Shaping a nanobody against the endoribonuclease YbeY

The target was YbeY, a bacterial endoribonuclease involved in ribosomal RNA maturation. The binding site spanned several strands, a loop and a neighbouring helix, and mixed hydrophobic side chains with many acidic ones.

The target sequence, possibly one domain of the protein, was: MDNRCDVAGPLSDPFSSHIEKFVVSCCQEVFGKRCPVAVSIAIVDDDEIQSLNREYRDKDEPTDVLSFEDDLIIEDGTSFVGDIIVSLPYAQRDKGDKPILEYVLFLVAHGLLHLSGLDHKTDEERLQMIEKGEELVRKYAPKI

The starting nanobody was: EVQLVESGGGLVQAGGSLRLSCVASGIMKRSIAMAWYRQPPGNERDWVATISIYAKLYADSVKGRFTVSRDNAKNTLYLQMNSLEPEDTATYYCWDKNYKIWGQGTLVTVSS

Residues were numbered sequentially along each chain, not by an antibody scheme. All structures were predicted, and every effect was computed from the modelled interface rather than measured.

The starting nanobody, the first working design, made most of its contacts through CDR2. Its Ile53 sat among target Leu52, Tyr56, Phe68, Asp83 and Ile85, and its Ser52, Ile53 and Tyr54 all hydrogen bonded to target Asp83. CDR1 met the helix, while framework Trp47 rested on target Ile74 and Glu75.

Step 1, K29H/Y54W/A55L/A59Y, ranked far lower. The mutations replaced a lysine paired with target Asp58 and enlarged three CDR2 side chains. Crowding was plausible, but the binder could not be placed reliably, leaving no new contacts to interpret.

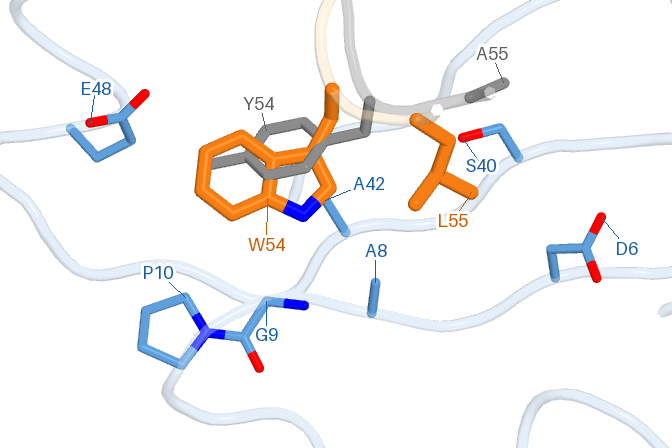
Y54W and A55L near target Asp6, Ala42 and Glu48, with old side chains gray, new ones orange and target residues blue. Here and below, any dashes link polar atoms that lie close in one sampled model; the text goes by what most predictions agree on, which may be fewer bonds.

In step 2, S31R/I53T/Y58T was expected to reduce affinity greatly. Binder positions 31 and 58 only grazed the target before and after. Thr53 kept the backbone bond to target Asp83 but packed only against Phe68, suggesting that a smaller, more polar residue filled the hydrophobic patch poorly.

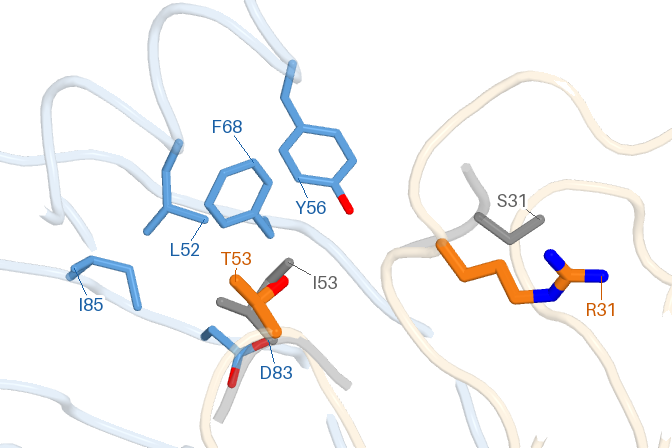
I53T and S31R with target Leu52, Tyr56, Phe68 and Ile85.

Step 3, A59D, was predicted to be very harmful. Binder Ala59 had only brushed target Glu75, and aspartate put a negative charge beside it. Repulsion probably outweighed a new salt bridge between binder Lys97 and target Asp70.

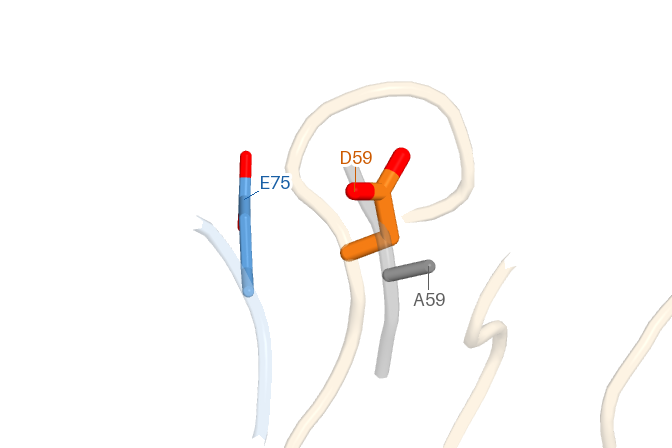
A59D beside target Glu75.

With S52D in step 4, predicted affinity was lower. The binder's aspartate still touched target Phe80, but it lost serine's hydrogen bond to Asp83 and lay close to both Asp70 and Asp83, a likely source of repulsion.

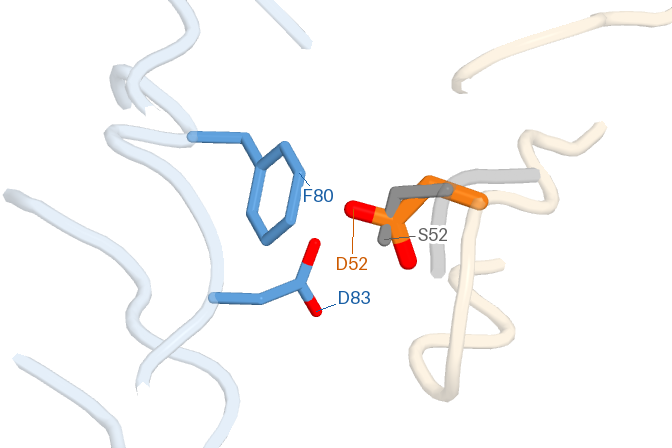
S52D with target Phe80 and Asp83.

Step 5, A55F, was expected to hurt. Alanine had touched target Phe80, whereas the ring lay across target Asp6, Val7, Ala8, Ser40 and Ile41. Binder Ile53 stopped packing against target Asp83, so the added bulk may have unsettled CDR2 despite the broader contact.

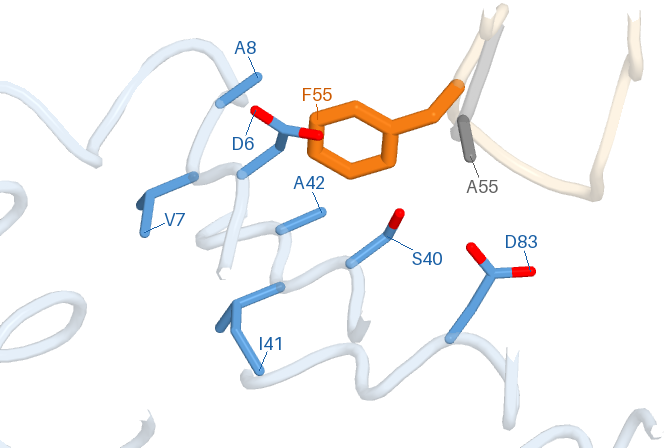
A55F against target Asp6, Ala8, Ser40 and Ile41.

Step 6 combined K29R/I53T/A59R and ranked lower. Binder Arg59 gained a salt bridge to target Glu75, but position 29 lost its bridge to target Asp58, and Thr53 scarcely reached the patch that isoleucine had filled. The new charge pair apparently could not cover those losses.

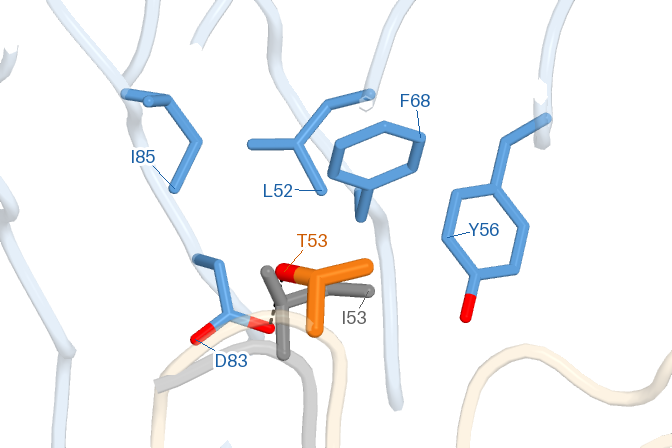
I53T among target Leu52, Tyr56, Phe68 and Ile85.

In step 7, S31G/I53T/Y54V was predicted to be harmful. Binder position 31 stayed marginal, Val54 lost tyrosine's contacts with target Val44 and Glu48, and Thr53 added a hydrogen bond to target Asp83 while giving up Leu52 and Ile85. Every design with I53T had ranked lower, which implicated the mutation without isolating it.

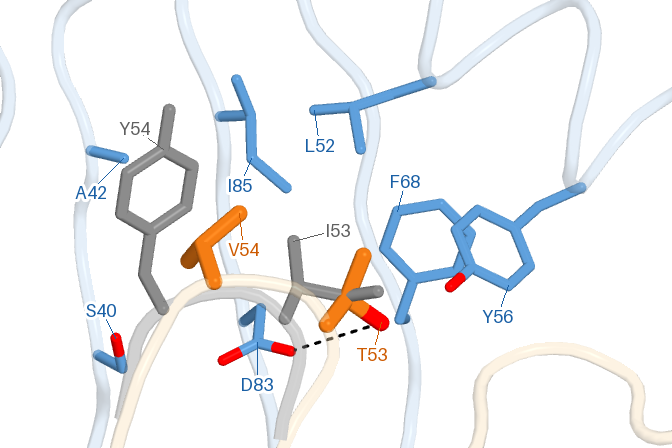
Y54V and I53T with target Ala42, Phe68, Asp83 and Ile85.

Step 8, Y54D, was expected to reduce affinity. Tyrosine had lain against target Ala42, Val44 and Ile85 and bonded to Glu48 and, through the backbone, Asp83. Aspartate touched only target Ala8, perhaps pushed away by those acids.

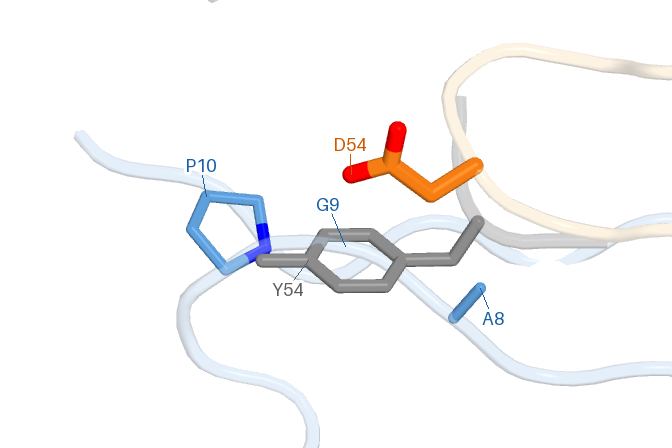
Y54D near target Ala8, Gly9 and Pro10, with the old binder laid onto the new pose.

Step 9, I32T, was expected to enhance affinity and became the working design. Like isoleucine, this CDR1 threonine packed against target Tyr56 and Phe68. In CDR3, Lys97 gained a hydrogen bond to the backbone of target Glu69 and a contact with Asp70. The latter had also appeared in lower-ranked designs, so the contacts explained the gain only in part.

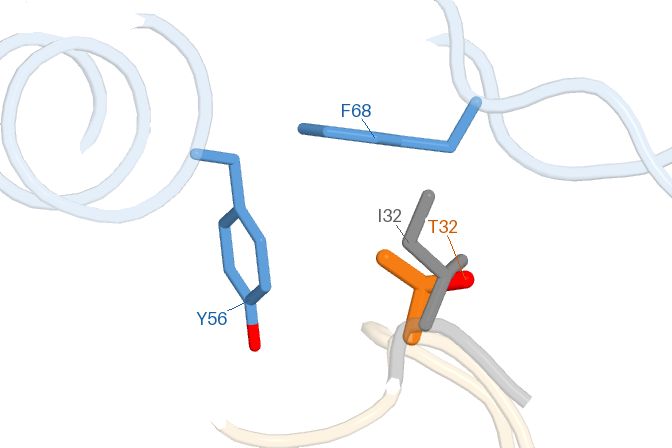
I32T beside target Tyr56 and Phe68.

Predicted affinity was lower for step 10, R30W/A33R/T50V/S52E. Binder Trp30 traded a salt bridge with target Glu55 for packing on the helix, Arg33 gained a bridge to target Asp70, and Val50 stayed on target Leu72. Glu52 echoed S52D, losing the bond to target Asp83 and placing an acid among acids, which made it a likely cause.

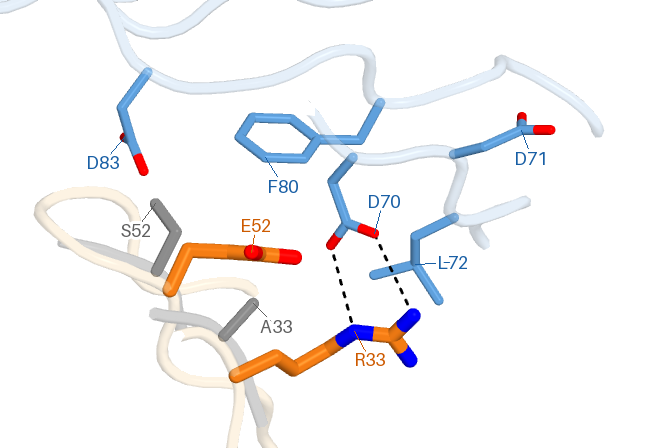
S52E and A33R with target Asp70, Leu72, Phe80 and Asp83.

Step 11, T50F/S52K/Y54H/W95L, ranked far lower. Binder Lys52 formed a salt bridge with target Asp70 but lost serine's bond to Asp83, and Phe50 added contact with target Phe80. Meanwhile His54 packed less widely than tyrosine, Leu95 let go of target Leu72, and Lys97 left target Glu69 and Asp70. A complementary charge at position 52 was not enough in this combination.

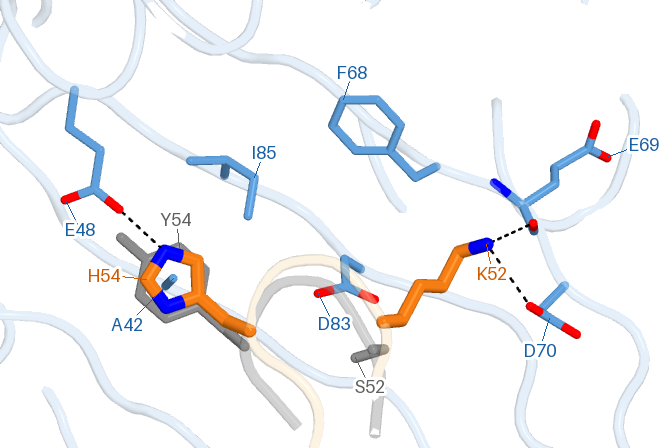
Y54H and S52K with target Glu48, Glu69, Asp70 and Asp83.

Step 12, Y54A, was predicted to be harmless, ranking about the same, and was not kept. Alanine gave up the ring's contacts but settled against target Ser40 and Asp83. Unlike aspartate, it preserved the backbone bond to Asp83, which suggested that the ring was dispensable while the main chain stayed seated.

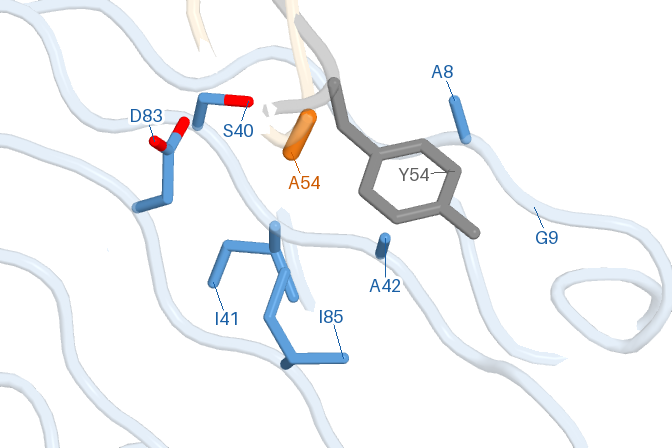
Y54A near target Ser40, Ala42 and Asp83.

In step 13, Y54A/L57W/K97N gave higher predicted affinity, and all three mutations entered the working design. Binder Trp57 kept leucine's contacts with target Ile74 and Phe80, and its broad ring also reached Arg4, Asp6 and Ala38. Binder Asn97 exchanged lysine's bond to target Glu69 for one to Asp70 and touched Leu72. Binder Thr32 also bonded to that aspartate, while Lys29 lost its salt bridge. Since Y54A alone had been neutral, the gain probably came from L57W, K97N or both.

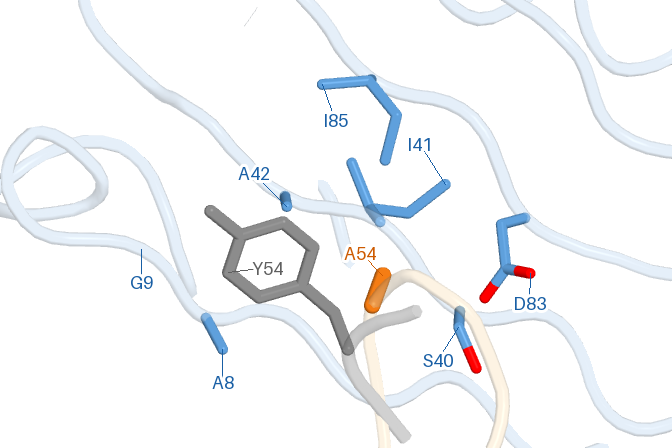
Y54A with target Ser40, Ile41, Asp83 and Ile85.

Step 14, S31D/A33P/S52N/W95Y, was expected to hurt badly. Each new binder residue added contacts: Asp31 with target Tyr56 and Phe68, Pro33 and Tyr95 with target Leu72, and Asn52 with target Asp70. However, binder Thr32 lost both its aromatic partners and its hydrogen bond, possibly because the adjacent proline reshaped CDR1.

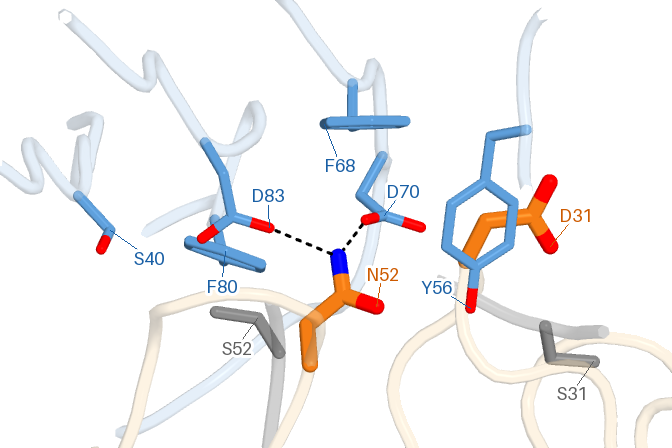
S52N and S31D with target Tyr56, Phe68, Asp70 and Asp83.

Step 15, R30N/A55S/K56G/N98S, was predicted to be helpful and was carried forward. Binder Asn30 replaced the salt bridge to target Glu55 with a hydrogen bond. Ser55 added hydrogen bonds to target Asp6 and Ser40 with little extra bulk, and binder Ser52 also bonded to Ser40. Binder positions 56 and 98 made little or no contact either way, so the richer polar network seemed the likeliest explanation, though no mutation was tested alone.

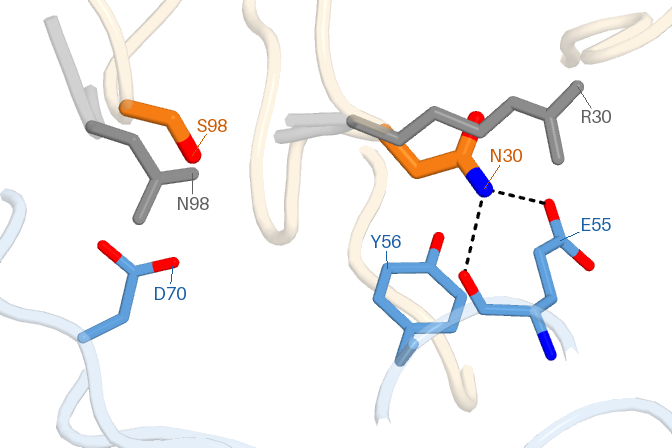
R30N and N98S with target Glu55, Tyr56 and Asp70.

With S31V/S55Y/N97E in step 16, predicted affinity was much lower. Binder Val31 kept a backbone bond to target Tyr56, but Tyr55 and Ser52 no longer bonded to target Ser40, and Asn30 left target Glu55. Glu97 lost asparagine's bonds to target Asp70 and Asp71 and brought its charge close to Asp70, probably adding repulsion.

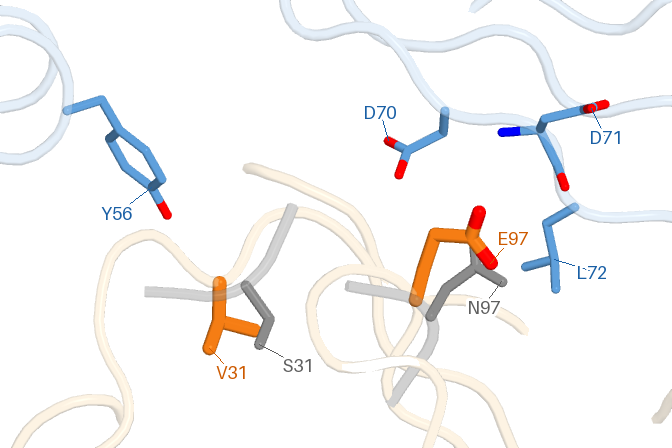
N97E and S31V with target Tyr56, Asp70, Asp71 and Leu72.

Step 17, A33R/A54Y/K100H, ranked far lower. Binder Arg33 gained a salt bridge to target Asp70, while His100 lost only a faint contact. The restored Tyr54 reached target Glu48 but lacked the backbone bond to Asp83, and CDR1 lost its hydrogen bonds to target Glu55 and Tyr56. The larger side chains may have displaced both loops.

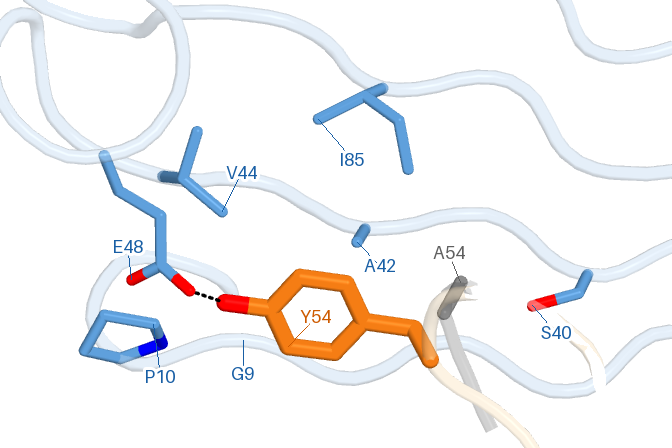
A54Y near target Gly9, Ala42, Val44 and Glu48.

The best design was the one from step 15, carrying R30N/I32T/Y54A/A55S/K56G/L57W/K97N/N98S. It ranked far higher than the start, and its interface was predicted with confidence.

Its sequence was: EVQLVESGGGLVQAGGSLRLSCVASGIMKNSTAMAWYRQPPGNERDWVATISIASGWYADSVKGRFTVSRDNAKNTLYLQMNSLEPEDTATYYCWDNSYKIWGQGTLVTVSS

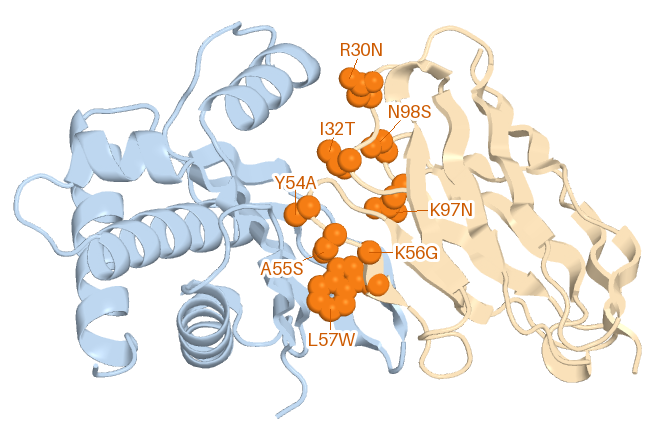
The final complex, with the target pale blue, the binder pale orange and side chains that differ from the start as orange spheres.

Overall, the predictions favored a hydrophobic centre ringed by small, neutral hydrogen bonding residues. Binder Ile53 filled the patch around target Leu52, Tyr56, Phe68 and Ile85, while Trp57 and Trp47 laid large rings over the strands. Around them, the preferred binder had serines at 52 and 55 for target Asp83, Ser40 and Asp6, Asn30 for target Glu55, and Thr32 and Asn97 for target Asp70. At position 54, alanine sufficed to keep the backbone bond to target Asp83.

The predictions disfavored acids at binder positions 52, 54 and 59, and probably 97, as well as a bulky ring at 55 and, in every combination tried, threonine at 53. They also gave little reason simply to add positive charge against this acidic surface, since designs that gained a salt bridge while losing established packing or hydrogen bonds ranked lower.